The starting design was a 65-residue minibinder with two helices laid against a cyclin from Wallemia, whose sequence here may represent a single domain.

Target: MDDLIEFDTNNLIDLLDKFLLDELSKETNNTATRTTPTTSACIDSLNNPSSLQLFQAKSIPTISIKNYLSRILRYCPSTNQVFLSLLVYFNRMKSLSNVFTLNSYNIHRLIIAGITVSSKFLSDIFYTNSRYAKVGGLPLSELNQLELHFLLLNDFNLFINKSEIDFYFKLLLEH

Starting design: NLEERIRELRDKVQYLKEKIAALRLVLAKTKSRERRRMLKSMIRESKRQLREAQRELAEAEAAAQ

The two are predicted to dock like this:
């Protein structure tokens, strides 16, 4: 809340954009995130390919990650903590699932779902799902499903302590 | 408009029902006392929101008649 609260959010978005683009390049476009489940059993939401498939767009969105984040900031103003929380939740999802990866097909849907969840849990200021859906470029029913499955993929465990936020803030600054 | 609001309220009611069901599934497999307490609190709040959304939907549907 000290240095983070005073940090310019547009600069944070620039750092977040560069970090996420590097993460996408490491993952490459593999087939695991773009295909339906091949196994006969869908047992757990954390390992359920159907839950992950909801985040898969039909094509790579033309809007850049930076412009998508900036649009969210403009029309659904959010705190630096809310934007940083995306990295906390994405890392937890990666740790909980061997099949979860970030890629060009899922990153936009993961971002808007994460902002929706994070704003409602971490912030006193949040908006309707209709507004998040409009800003995210999605039908309301689709955003509702993404929000629910984002919660499921995090096991409804949303608390983030100060040390976690500070770790990712420092990570972005040193990237 | 009223028709759009009814559709949004129906979507909200369905979402909250699904969220409560998902919370119950996670609660059933959760052993930590602190986590169970938090999940139960989320269920209570979601049920409150569902009742409010159902009331709003009933009022909107009545106004459309």
């Amino acid at each position: 809340m000290d240095d983070l609260i005073e940090f310019d959010t547009n600069n944070l978005i620039d750092l977040l954009d560069k970090f996420l683009l590097d993460e996408l390049s490491k993952e490459t476009n593999n087939t695991a995130t773009r295909t339906t489940p091949t196994t006969s059993a869908c047992i757990d939401s954390l390992n359920n390919p159907s839950s992950l498939q909801l985040f898969q767009a039909k094509s790579i969105p033309t809007i850049s990650i930076k412009n998508y984040l900036s649009r969210i900031l403009r029309y659904c103003p959010s705190t630096n903590q809310v934007f940083l929380s995306l990295l906390v939740y994405f890392n937890r999802m990666k740790s909980l699932s061997n099949v979860f990866t970030l890629n060009s097909y899922n990153i936009h849907r993961l971002i808007i779902a994460g902002i929706t969840v994070s704003s409602k849990f971490l912030s006193d200021i949040f908006y309707t799902n209709s507004r998040y859906a409009k800003v995210g470029g999605l039908p309301l029913s689709e955003l509702n499903q993404l929000e629910l499955h984002f919660l499921l993929l995090n096991d409804f465990n949303l608390f983030i302590n100060k040390s976690e936020i500070d770790f990712y803030f420092k990570l972005l600054l040193e990237h | 408009n009223l028709e759009e609001r009814i559709r949004e309220l129906r979507d909200k009611v369905q979402y909250l029902k699904e969220k409560i069901a998902a919370l119950r599934l996670v609660l059933a497999k959760t052993k930590s006392r602190e986590r169970r307490r938090m999940l139960k609190s989320m269920i209570r709040e979601s049920k409150r929101q569902l009742r409010e959304a159902q009331r709003e939907l009933a009022e909107a549907e009545a106004a459309a008649q």

Helix 1 ran from target S130 and L140, past target N144 to L148, to the loop residue F156. That target phenylalanine was surrounded by the binder's K19, A22, L23 and V26, together with M42 from helix 2, while the binder's R35 paired with neighboring target D155. Binding was never measured; all structures and effects described here came from computational prediction. Each candidate was built from, and compared with, the best design so far, called the reference. Residues belong to the binder unless assigned to the target.

The first candidate combined E18R, L23D and M42F. E18 had hydrogen-bonded to target Q145, and L23 and M42 had lain against target F156. Taken together, the swaps were predicted to disfavor binding strongly. No reliable pose emerged. Placing aspartate against an aromatic ring was a plausible cost, since a charged group resists losing its water.

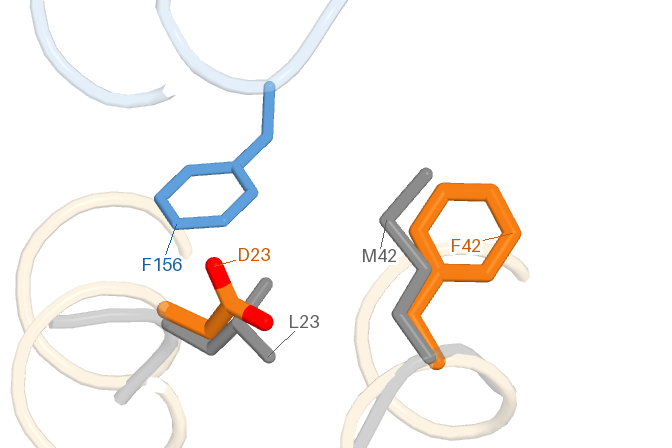
M42F and L23D near target F156, laid onto the reference pose, with old side chains gray, new ones orange and target residues blue. These views use one predicted model apiece and draw its polar contacts as dashes; some don't hold up in repeat predictions, and the text doesn't count them.

V26H and M38V altered one residue that touched target F156 and another with no steady partner, respectively. The predicted result was a large regression from the reference. The binder could not be placed with confidence; histidine may have been too bulky or polar for the valine's place.

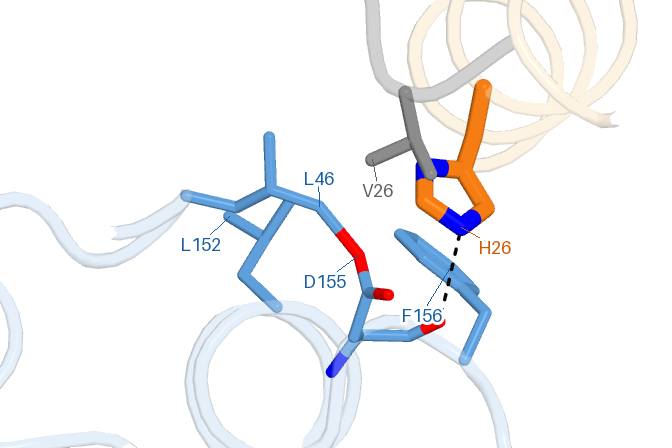
V26H with target L152, D155 and F156.

D11E, E18D and K19R all lay in helix 1. D11 had grazed target L140, S141 and N144, E18 had bonded to target Q145, and K19 had rested on target L148 and F156. Modelling placed the candidate about level with the reference, which was retained. In a different pose, E11 had no steady partner, D18 brushed target L148, and R19 formed a salt bridge with target E147 near the like-charged target K120. The new pairing may have offset the lost contacts.

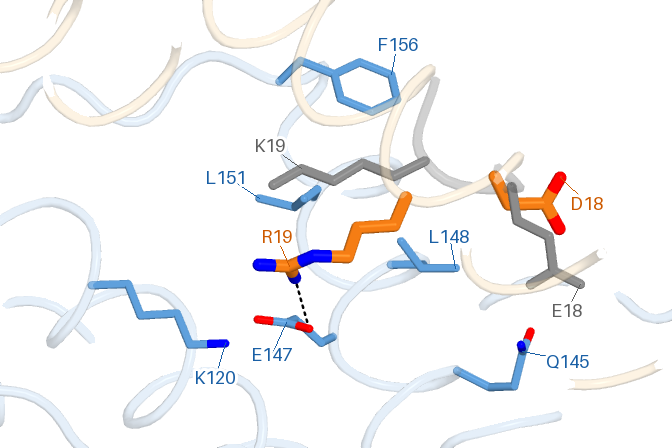
K19R and E18D with target K120, Q145, E147 and L148.

E18H and R35L replaced the partner of target Q145 and the arginine that engaged target D155 and N157. As a pair, they appeared in the model to disfavor binding heavily. No dependable pose was found. Leucine could supply neither the salt bridge to target D155 nor the side-chain hydrogen bond to its backbone, a likely liability.

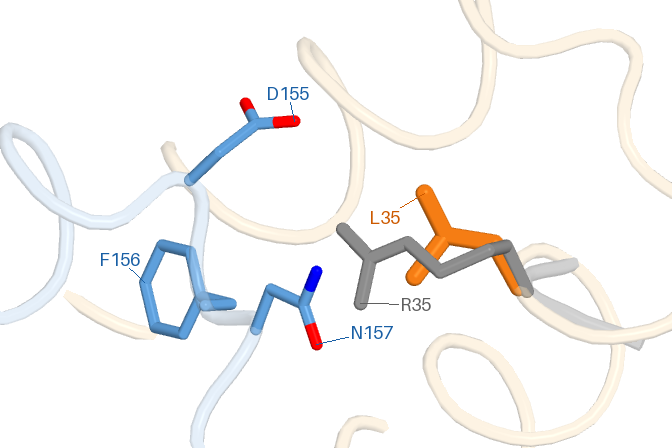
R35L laid onto the reference pose, with target D155, F156 and N157.

E18Q neutralized the partner of target Q145, and L39W enlarged a residue that only skimmed target F156. The prediction was a steep regression. The binder's placement was uncertain, leaving no contacts to explain the result, although tryptophan might have crowded the site.

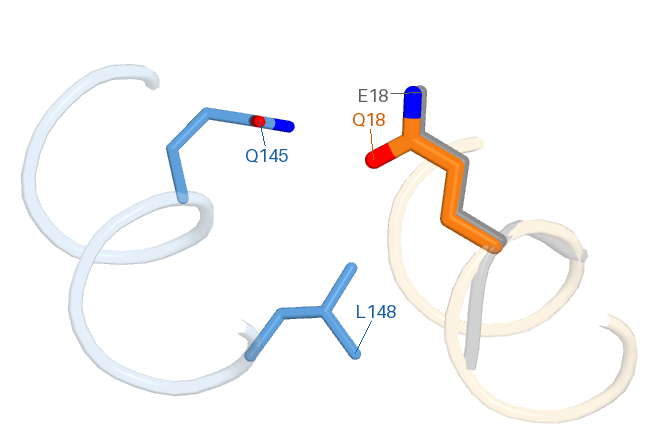
E18Q laid onto the reference pose, with target Q145 and L148.

K12Q, A22V and Q49E came next. K12 and Q49 had lacked steady partners, whereas A22 had touched target L152 and F156. The prediction placed this candidate above the reference, and all three swaps were carried forward. The pose shifted: Q12 lay on target L140 and hydrogen-bonded to target N144, V22 met target L148 and F156, and E49 formed a salt bridge with target K120. Y15 traded its packing on target E147 and L148 for a hydrogen bond to the backbone of target N144, and K19 left target L148 to pair with target E147, close to target K120. Added polar pairing on both helices probably helped, though no swap was isolated.

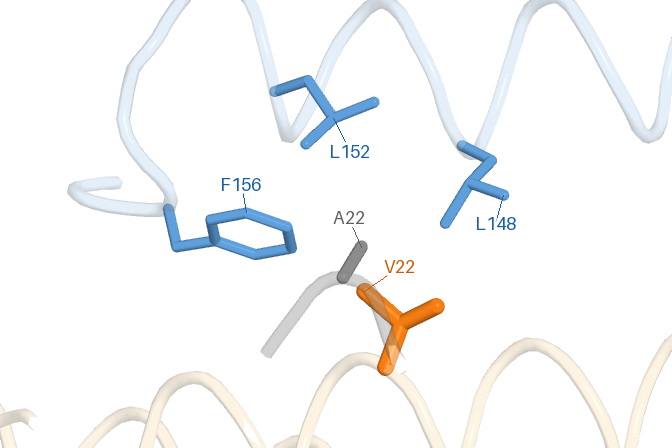
A22V with target L148, L152 and F156.

V22A, L25I and R35H changed the valine on target L148 and F156, a leucine without a partner, and the arginine paired with target D155. Together they were predicted to disfavor binding markedly. A22 returned to target L152 and F156, and I25 remained unengaged. H35 kept the backbone hydrogen bond but, being mostly uncharged, made no salt bridge. Q12 lost both its partners as Y15 and E18 resumed their earlier contacts, suggesting that helix 1 had slipped back while the loop's charge pair was also lost.

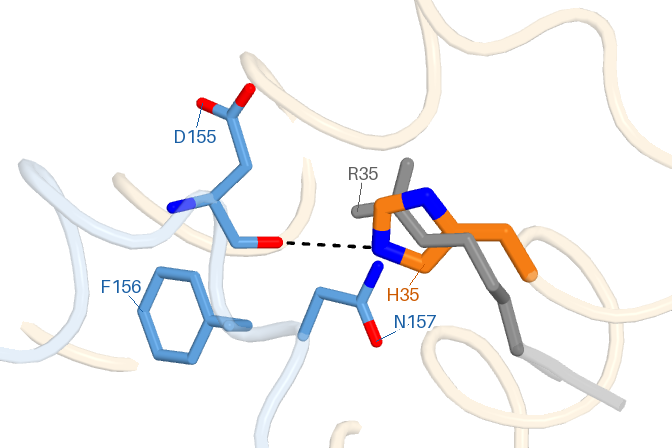
R35H with target D155, F156 and N157.

Y15H, E18L and R35M replaced the tyrosine hydrogen-bonded to target N144 and E147, a glutamate now only brushing target Q145 and L148, and the partner of target D155. The computed outcome was a large regression, without a trustworthy pose. Histidine's shorter reach and methionine's lack of charge may have disrupted two polar anchors at once.

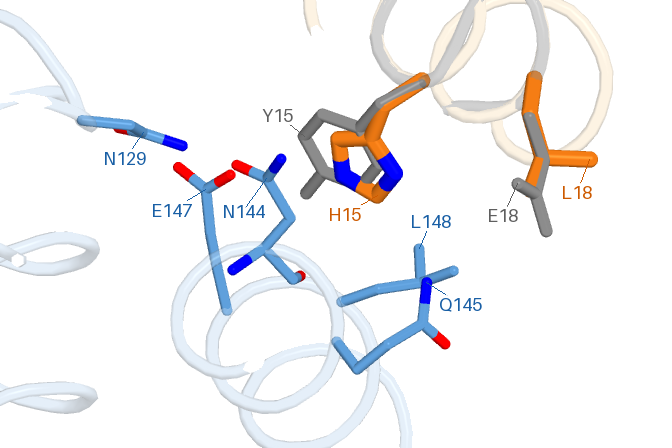
Y15H and E18L laid onto the reference pose, with target N144, Q145, E147 and L148.

E18Q, K19E and E49M altered the loosely engaged E18 and the salt-bridge partners of target E147 and K120, respectively. Modelling put the candidate far below the reference and yielded no convincing pose. Both bridges were presumably forfeited, and E19 would have faced an acid of like charge.

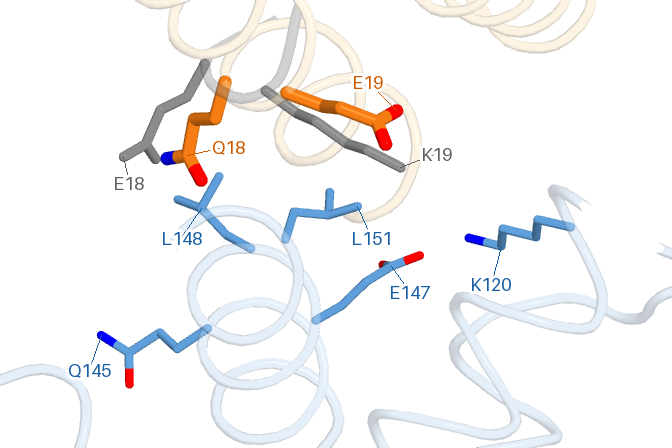
K19E and E18Q with target K120, Q145, E147 and L148.

R35K exchanged the basic residue paired with target D155, and S41K lengthened a serine with no steady contact. In the model, the pair appeared roughly binding-neutral and was not adopted. K35 preserved both interactions with target D155 and lay against target F156 and N157, while K41 packed on target F121 and bonded to its backbone. Lysine seemed an adequate substitute at 35, but the added contacts brought no evident benefit.

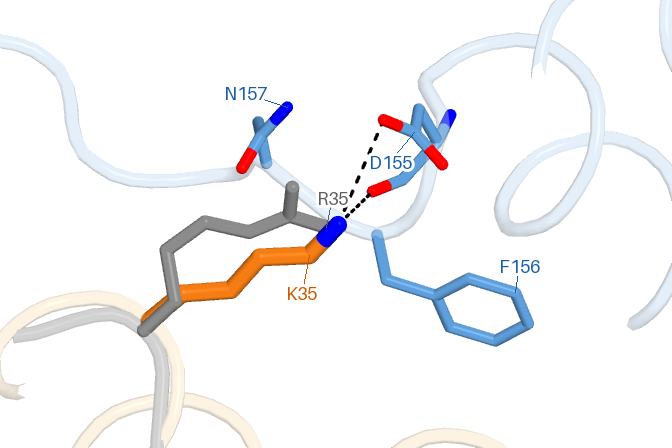
R35K with target D155, F156 and N157.

E34L and M42V changed a glutamate that grazed target F159 and a methionine that, in this reference, reached target L151 and L158. The predicted result was a regression. L34 had no steady partner, and V42 retained only target L151. V22 lost target L148, M38 lost target L158, and E49 approached the like-charged target E147. The shorter, branched valine probably filled this nonpolar patch less well.

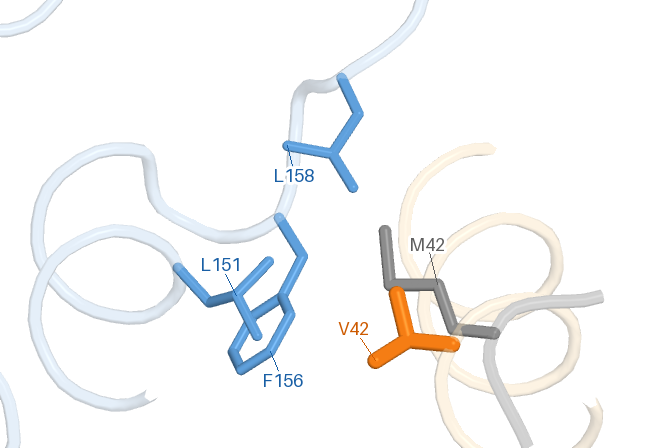
M42V with target L151, F156 and L158.

E8M and L39F replaced residues resting on target L140 and F156, respectively. The prediction placed them well below the reference, by a wide margin. Both new side chains kept those partners, but Q12 lost target L140, M38 lost target N157, and R35 lost its salt bridge. The replacements may have displaced their neighbors without gaining anything themselves.

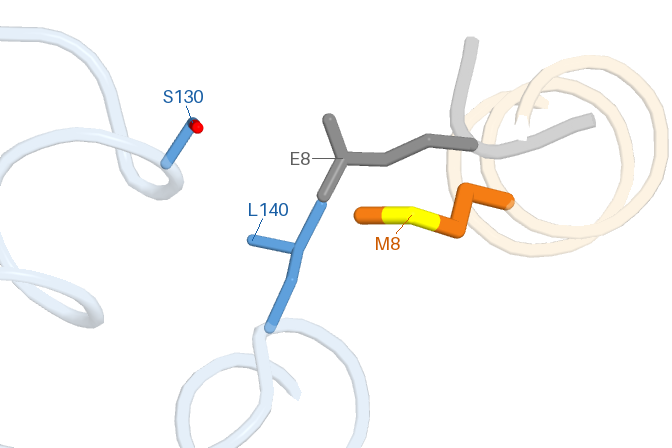
E8M with target S130 and L140.

Y15F removed the hydroxyl from the tyrosine bonded to target N144 and E147, and V26L enlarged a contact with target F156. Jointly, they were predicted to disfavor binding sharply, and no pose was well supported. Either the missing hydrogen-bonding group or crowding at target F156 could have been responsible.

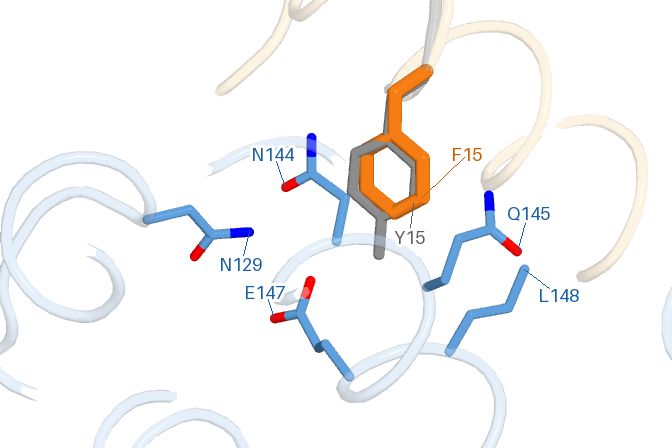
Y15F with target N129, N144, E147 and L148.

R35K, at the partner of target D155, was then paired with E45V, at a glutamate lying on target F126. The computed outcome was an improvement, and this candidate became the reference. K35 again kept the bonds to target D155 and added packing on target F156 and N157; V45 stayed on target F126. Valine plausibly suited the aromatic ring better than an acid did. The earlier neutral result with R35K pointed toward E45V, but neither swap was tested alone.

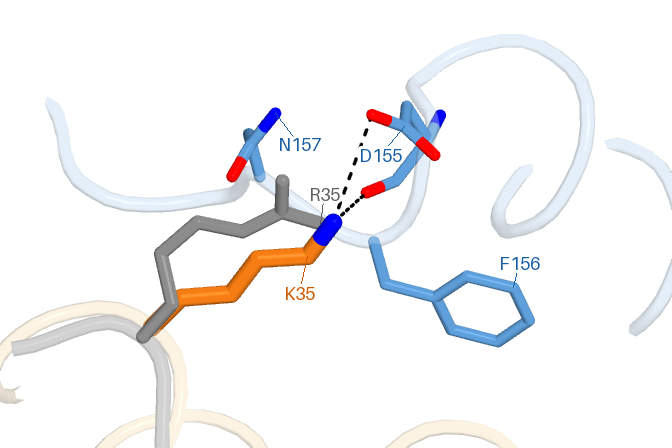
R35K beside target D155, F156 and N157.

E18H and L25H changed two residues without steady contacts in this reference. Modelling placed the candidate about level, and the reference stood. H18 just brushed target L148 and H25 remained unengaged, consistent with both positions being peripheral in this pose.

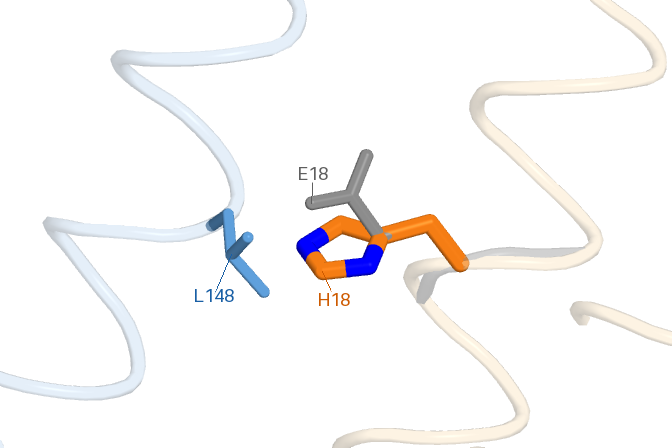
E18H with target L148.

E3M, M38A and S41K altered two unengaged residues and M38, which now spanned target F121, N157, L158 and F159. The set appeared approximately binding-neutral in the prediction and was left aside. M3 found no partner and A38 kept only target F121, which K41 and M42 also engaged, K41 with a backbone hydrogen bond. These gains might have balanced the trimmed side chain.

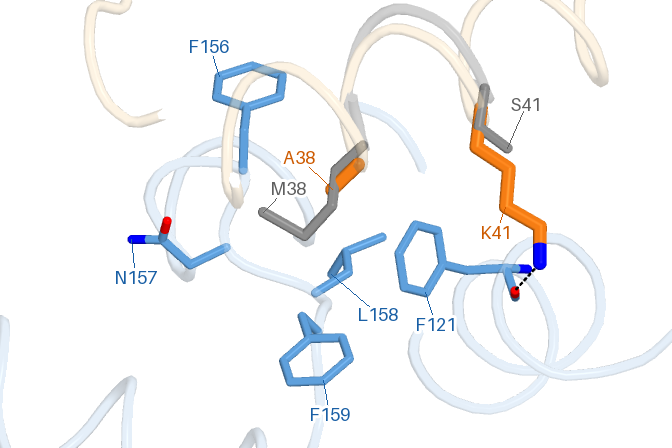
M38A and S41K with target F121, N157, L158 and F159.

Q12K, K35R and E49Q restored three starting residues. Q12 had engaged target L140 and N144, K35 the target loop from D155 to N157, and E49 target K120. The predicted result was a severe regression. The binder adopted another pose, with K12 and Q49 unengaged and R35 lying on target F159. Because arginine had paired with target D155 in earlier references, the lost polar contacts at 12 and 49 were the likelier cause.

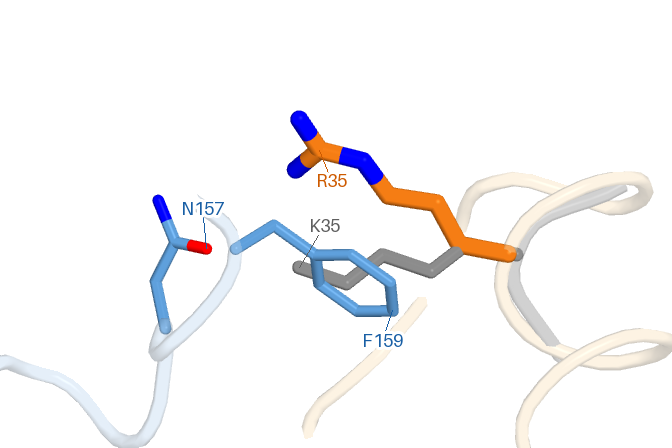
K35R with target N157 and F159, the old binder laid onto the new pose.

M38A and S41K were next tried without E3M, again replacing the methionine across target F121 and N157 to F159 and the unengaged serine. The prediction put them about level with the reference, which was kept. A38, K41 and M42 gathered on target F121 as before, indicating that E3M had mattered little.

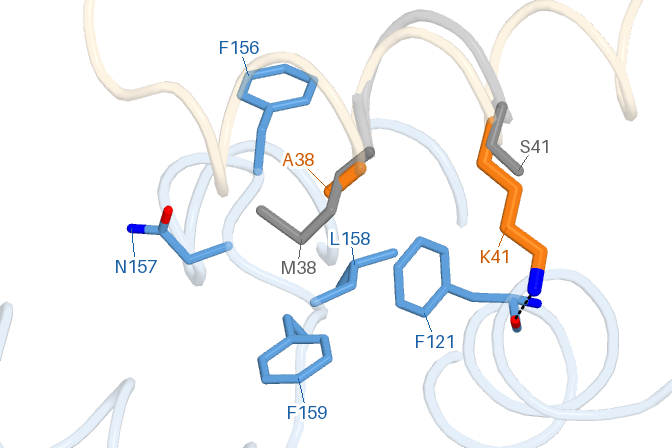
M38A and S41K beside target F121, F156 and L158.

M38A, L39I and E52N changed that same methionine, the leucine on target F156, and a glutamate with no partner. Taken together, they were predicted to be roughly binding-neutral and were not carried forward. A38 touched only target F121, I39 stayed on target F156, and N52 remained free. Alanine was thus tolerated even without K41, suggesting that the broad contacts of M38 were dispensable.

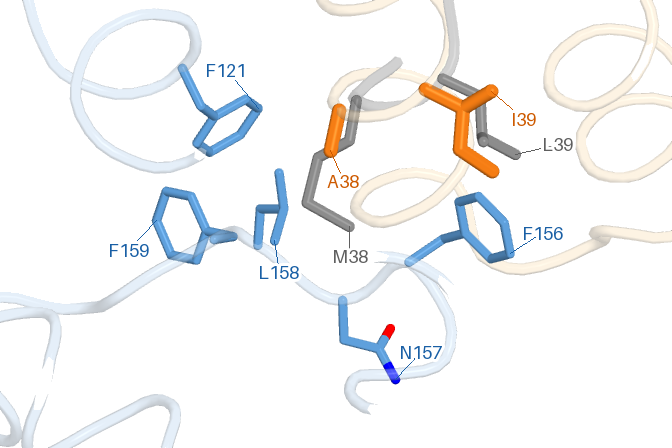
M38A and L39I with target F121, F156, N157, L158 and F159.

The best design overall carried K12Q, A22V, R35K, E45V and Q49E. It was predicted to bind better than the start, with a confidently modelled interface.

Final design: NLEERIRELRDQVQYLKEKIAVLRLVLAKTKSREKRRMLKSMIRVSKRELREAQRELAEAEAAAQ

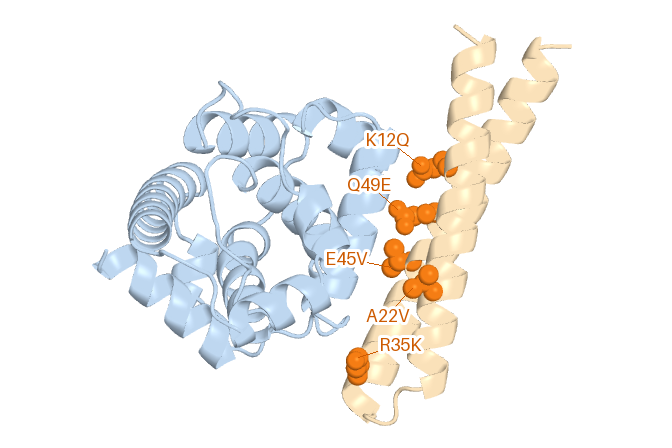
The final complex, with the target pale blue, the binder pale orange and side chains that differ from the start as orange spheres.

The predictions favored a nonpolar core held between polar anchors, although the swaps came in groups and individual assignments remained inferences. Target F156 was best surrounded by modest aliphatic side chains: V22, L23, V26, and leucine or isoleucine at 39. Methionine at 42 reached target L151 and L158, and valine at 45 suited target F126. Along helix 1, the favored arrangement had E8 on target L140, glutamine at 12 for target N144, tyrosine at 15 for target N144 and E147, and a basic residue at 19 for target E147. Helix 2 called for lysine or arginine at 35 opposite target D155 and glutamate at 49 opposite target K120.

Positions 3, 18, 25, 38, 41 and 52 tolerated at least some changes in the later references. The predictions disfavored candidates that put charge or extra bulk into the aliphatic cluster around target F156, shortened M42, removed the hydroxyl of Y15, or neutralized or reversed the charges at 19, 35 and 49.